# Substitutions in a minibinder against the ribonuclease P protein component

The target is the ribonuclease P protein component from a Bacillota bacterium.

Target sequence: MKREQRLTRREDFRRVYRNGSIKFGRYLVVHLLPVTDGSTKVGISVSKKVGNAVVRNRVKRRLREIVRLNWEQLPERHYVVFGAKAKSRYASHQQLQADFHQLLKV

Starting binder sequence: MTPAERRAARITRAQADNARGAVDFIIDAIENAQDHDGKPGSDALREQAEIQVTAGIKTARQDFGLTREQLRAEFRRHPELLEILREV

Modelled complex:
Amino acid sequence: MKREQRLTRREDFRRVYRNGSIKFGRYLVVHLLPVTDGSTKVGISVSKKVGNAVVRNRVKRRLREIVRLNWEQLPERHYVVFGAKAKSRYASHQQLQADFHQLLKV
Amino acid sequence: MTPAERRAARITRAQADNARGAVDFIIDAIENAQDHDGKPGSDALREQAEIQVTAGIKTARQDFGLTREQLRAEFRRHPELLEILREV
């Protein structure tokens, strides 16, 4: 995932949580906020219940790779935040990818 | 099962997974904040959790048709969620 594609500011995450729509998967949650004057950006949040820093960073890396490889499935001009739930620690790559696709289907 | 029955079962399972997902999301949000109480950054996590819980309850009720009674039953072991549910 490219640097300019990343949502990084705390205020932007807060906006998304406050005003965005939410879709729920088995392993992931996605928050979607339309933005009028920006390009699509993605943030990733991993619950502390997933595990220690090593485990959380591994889950985060897997999600970034899925987002990078499937960027075209994301809506245009949205801030998008993925939340990794506790169960994601035990999910296979295929299970995470299936959950990603299910969450972004119309 | 027929192809039509398989499609209907997948739709029903997806709806149930979404409702369960909404409940689990709400509970995870409040528990994550509670687990961090008294530590640096706890106020910010509390604010985030309150936003996530409020948005999650609204989604569960409006998009997945969960009733206040169903949510009360799911939150029976979470006094803070029951309080927030009363206010929304």

All structures and binding outcomes described here come from prediction, and none from measurement.

## Step 1: E31L and A55I

Together, E31L in binder helix 1 and A55I in helix 2 are expected to reduce affinity sharply. E31 forms a salt bridge with target K49, while A55 only grazes target Y17 and I22. The variant has no reliably predicted binding position. Leucine cannot pair with lysine's charge, and isoleucine may crowd the interface, so either could be responsible.

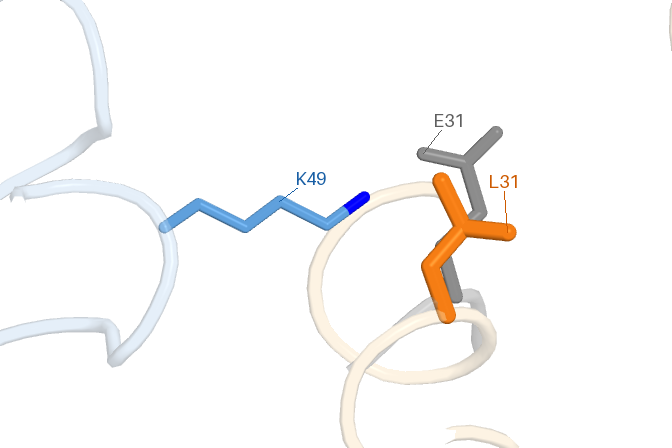
E31L near target K49, overlaid on the earlier design's pose, with the old side chain gray, the new one orange and target residues blue. These views use one predicted model apiece and draw its polar contacts as dashes; the text counts only contacts that most of the models share.

## Step 2: F25S and I51W

Combining F25S in helix 1 with I51W in helix 2 is expected to hurt greatly. F25 rests against target F24, V29 and H31, and I51 against target Y17 and R18. The variant cannot be placed with confidence. Serine gives up an aromatic ring and tryptophan may be too bulky, but their effects are not separated.

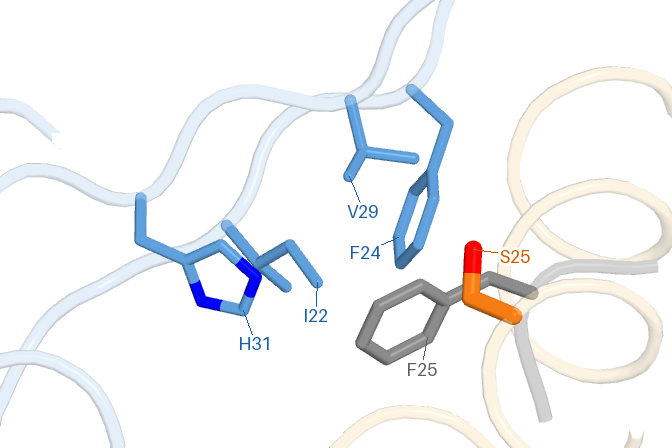
F25S with target I22, F24, V29 and H31.

## Step 3: N18P

N18P, in helix 1, is expected to reduce affinity. N18 makes only marginal contact with target F24, and the variant's placement is uncertain. Proline lacks the backbone NH needed for helical hydrogen bonding, so it may distort the helix.

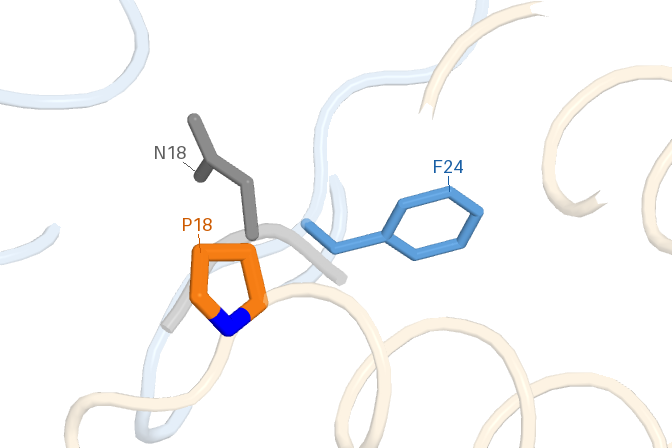
N18P beside target F24.

## Step 4: N18Q

At the same position, N18Q is expected to enhance affinity greatly. Where asparagine hardly reaches target F24, glutamine packs against it and hydrogen-bonds to its backbone. The extra methylene probably brings the amide within range. This variant becomes the best design so far.

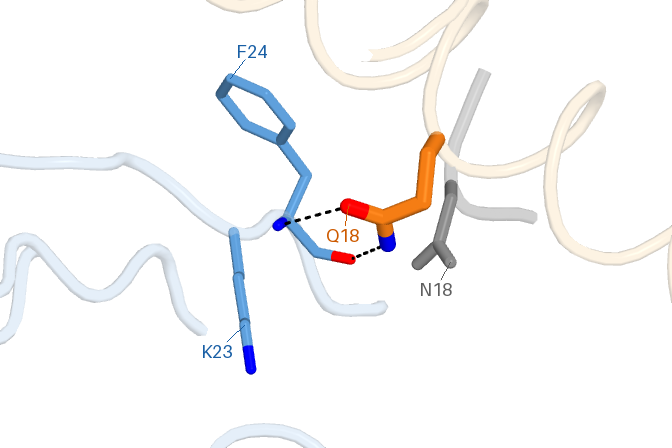
N18Q with target K23 and F24.

## Step 5: T59F

In helix 2, T59F is expected to hurt considerably. Threonine sits against target F24, whereas phenylalanine lies on target G20, S21 and I22. The ring may not fit the space beside F24, and its new contacts apparently do not compensate.

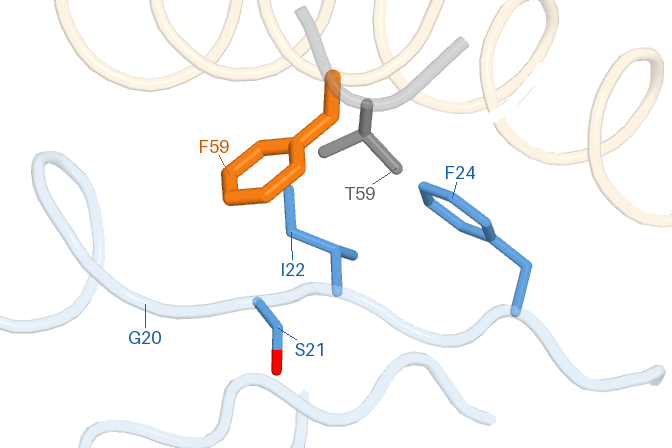
T59F with target G20, S21, I22 and F24.

## Step 6: G21L and A22F

The adjacent helix 1 substitutions G21L and A22F are expected to reduce affinity substantially. G21 skims target F24 and A22 packs against it, but the variant has no dependable bound arrangement. Two large side chains plausibly prevent the helix from approaching closely, although neither is tested alone.

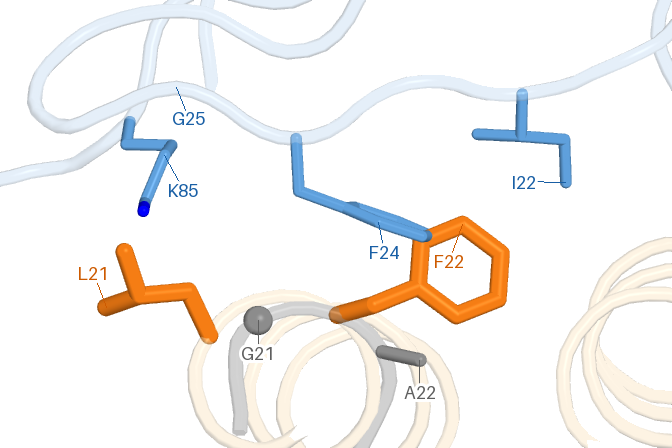
G21L and A22F overlaid on the earlier design's pose, with target I22, F24, G25 and K85.

## Step 7: I51L

I51L, in helix 2, is expected to hurt markedly. Both isomers contact target R14, Y17 and R18, and binder E47 even gains packing against target R14. The contacts do not explain the loss.

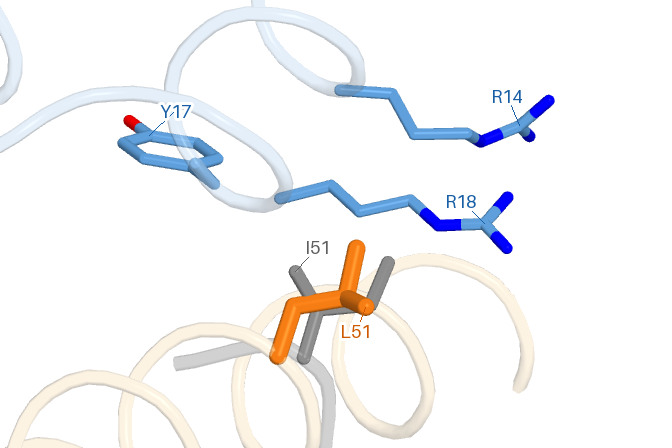
I51L with target R14, Y17 and R18.

## Step 8: Q18N and A44S

Pairing Q18N in helix 1 with A44S in helix 2 is expected to reduce affinity greatly. S44 hydrogen-bonds to target R10, which alanine scarcely reaches, but N18 loses the backbone hydrogen bond and most of the contact with target F24. Given step 4, the reversion is the likely cause.

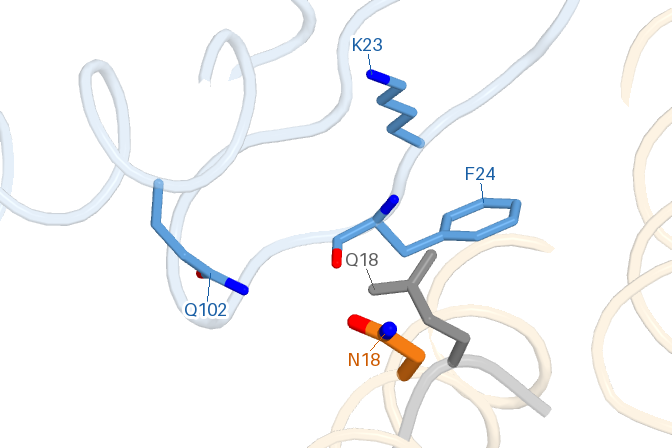
Q18N with target K23, F24 and Q102.

## Step 9: G21A

Adding a methyl group to helix 1 through G21A is expected to hurt. Alanine packs against target F24, which glycine merely brushes, while binder T59 loses its contact with that residue. Even a small addition here may disturb how F24 sits against the two helices.

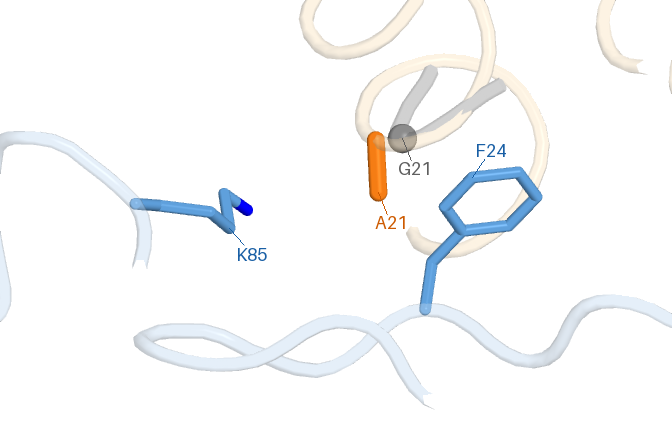
G21A with target F24 and K85.

## Step 10: F25Y

F25Y, in helix 1, is expected to enhance affinity. Tyrosine keeps the ring's contacts with target F24, V29 and H31, adds target I22, and hydrogen-bonds to H31. Its hydroxyl seems to suit a hydrophobic patch that includes a polar histidine. F25Y joins N18Q in the best design so far.

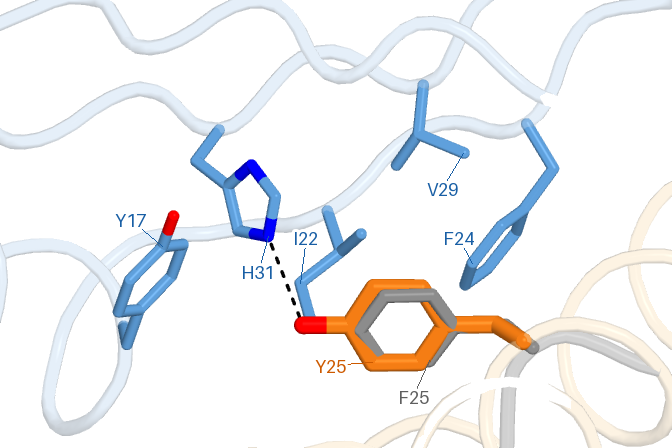
F25Y with target Y17, I22, F24, V29 and H31.

## Step 11: E47R

The helix 2 charge reversal E47R is expected to leave affinity about the same. Glutamate forms a salt bridge with target R14, whereas arginine finds no lasting partner on the target. The bridge therefore appears to contribute little, as is common for ion pairs exposed to water. E47 is retained.

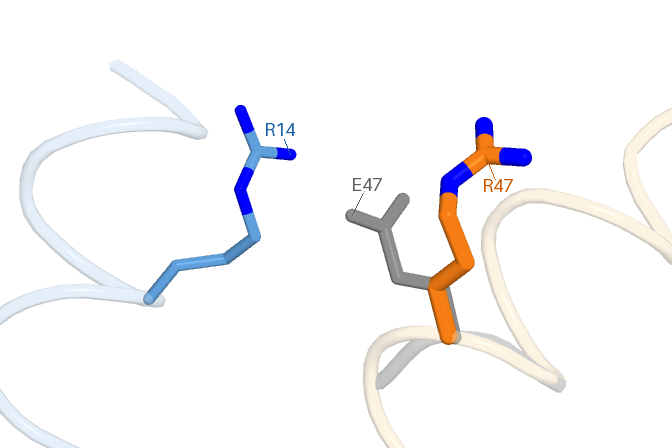
E47R near target R14.

## Step 12: D35M and Q48R

Introduced together, D35M in helix 1 and Q48R in helix 2 are expected to help. M35 packs against target K49, which aspartate hardly contacts, plausibly using the lysine's aliphatic stretch. Binder R48 preserves glutamine's packing against target Y17 and adds a hydrogen bond to target S45. Binder N32 also gains hydrogen bonds to target S47 and the backbone of target K48. The benefit cannot be assigned to either substitution alone, and both are carried forward.

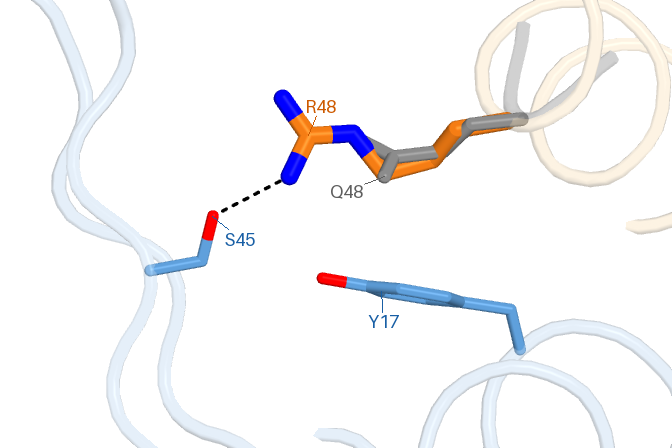
Q48R with target Y17 and S45.

## Step 13: Q52M and T59A

Q52M and T59A, both in helix 2, are expected to reduce affinity. Methionine lies against target Y17 as glutamine does, but A59 no longer holds threonine's contact with target F24. That loss is a plausible cause, though T59A is not tested alone.

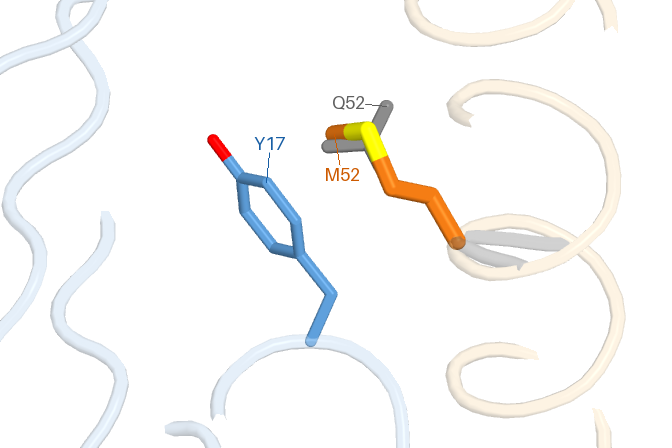
Q52M beside target Y17.

## Step 14: E47D

Shortening a helix 2 side chain through E47D is expected neither to help nor to hurt. Aspartate keeps the salt bridge with target R14 and adds one with target R10. As in step 11, charge pairing here seems to matter little, and the substitution is not adopted.

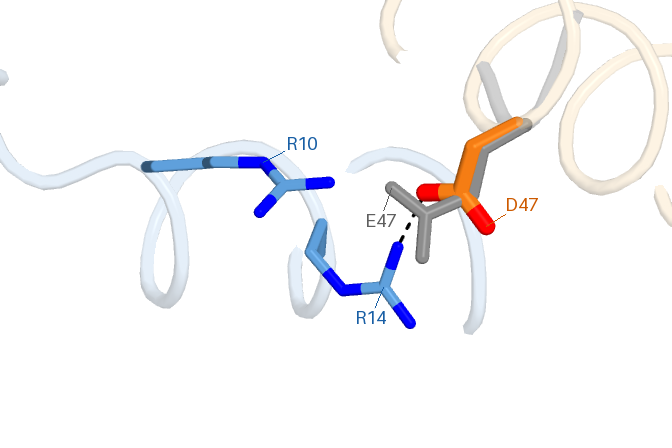
E47D with target R10 and R14.

## Step 15: R48E and Q52M

Little change in affinity is expected from R48E with Q52M, both in helix 2. Binder position 48 trades its contacts with target Y17 and S45 for packing and a salt bridge with target R10, while position 52 stays against Y17. The exchanged contacts may roughly balance. The result also suggests that M52 is tolerated, pointing tentatively to T59A in step 13. Neither substitution is kept.

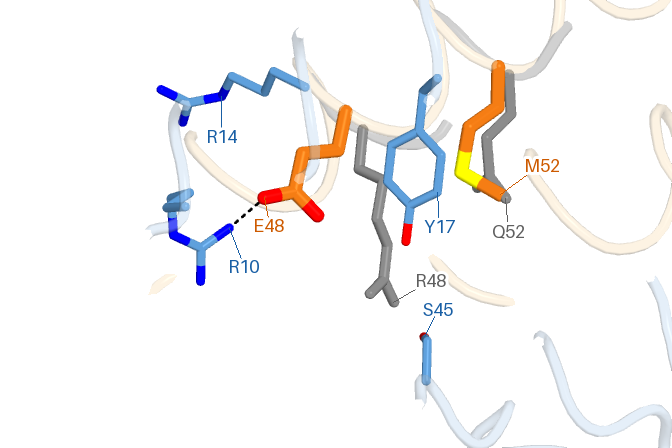
R48E and Q52M with target R10, R14, Y17 and S45.

## Step 16: H36D and E47V

With H36D in helix 1 and E47V in helix 2, affinity is expected to stay much the same. D36 loses histidine's packing against target K48, although the backbone of binder M35 gains a hydrogen bond to that lysine. V47 replaces the salt bridge to target R14 with packing. These changes may be minor or may offset each other, and the best design so far stands.

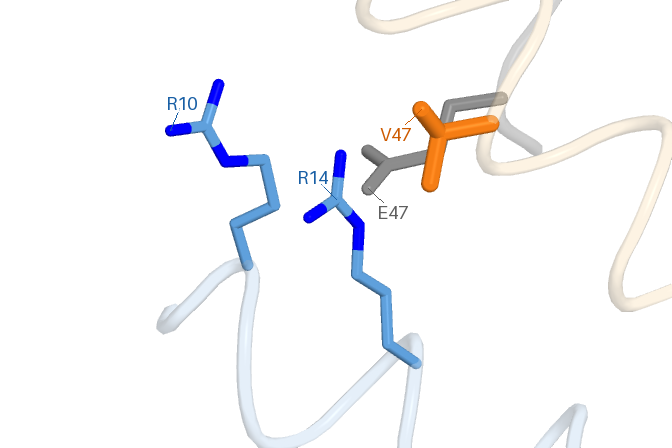
E47V with target R10 and R14.

## Final design and predicted preferences of the target

The best design overall carries N18Q, F25Y, D35M and Q48R. Its interface is confidently modelled, and it is expected to bind much better than the starting design.

Final binder sequence: MTPAERRAARITRAQADQARGAVDYIIDAIENAQMHDGKPGSDALRERAEIQVTAGIKTARQDFGLTREQLRAEFRRHPELLEILREV

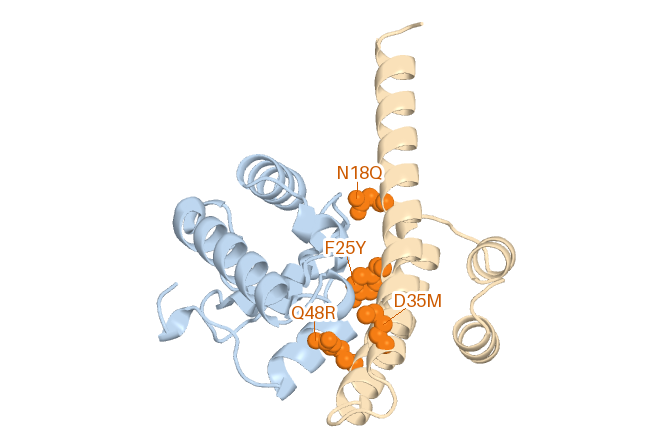
The final complex, with the target pale blue, the binder pale orange and side chains that differ from the start as orange spheres.

The predictions favor a close fit around target F24, which binder Q18, A22, Y25, T59 and F64 all contact. Position 18 does best with an amide long enough to reach the target backbone, and position 25 with an aromatic ring that can also hydrogen-bond to target H31. Nearby, modest size appears preferable: glycine at 21, threonine at 59 and probably alanine at 22.

Against the target helix bearing R14, Y17 and R18, the predictions strongly favor isoleucine over leucine at binder position 51, whereas position 47 accepts either charge. Methionine at 35 and arginine at 48 are favored as a pair, extending contact along target S45 to K49, where binder D28 and E31 supply acidic partners for K49.

The predictions disfavor proline at binder position 18, added bulk at 21 or 59, and, on evidence from paired substitutions only, removing the ring at 25 or the charge at 31. A new contact does not by itself improve predicted affinity, particularly when an existing contact with target F24 is lost.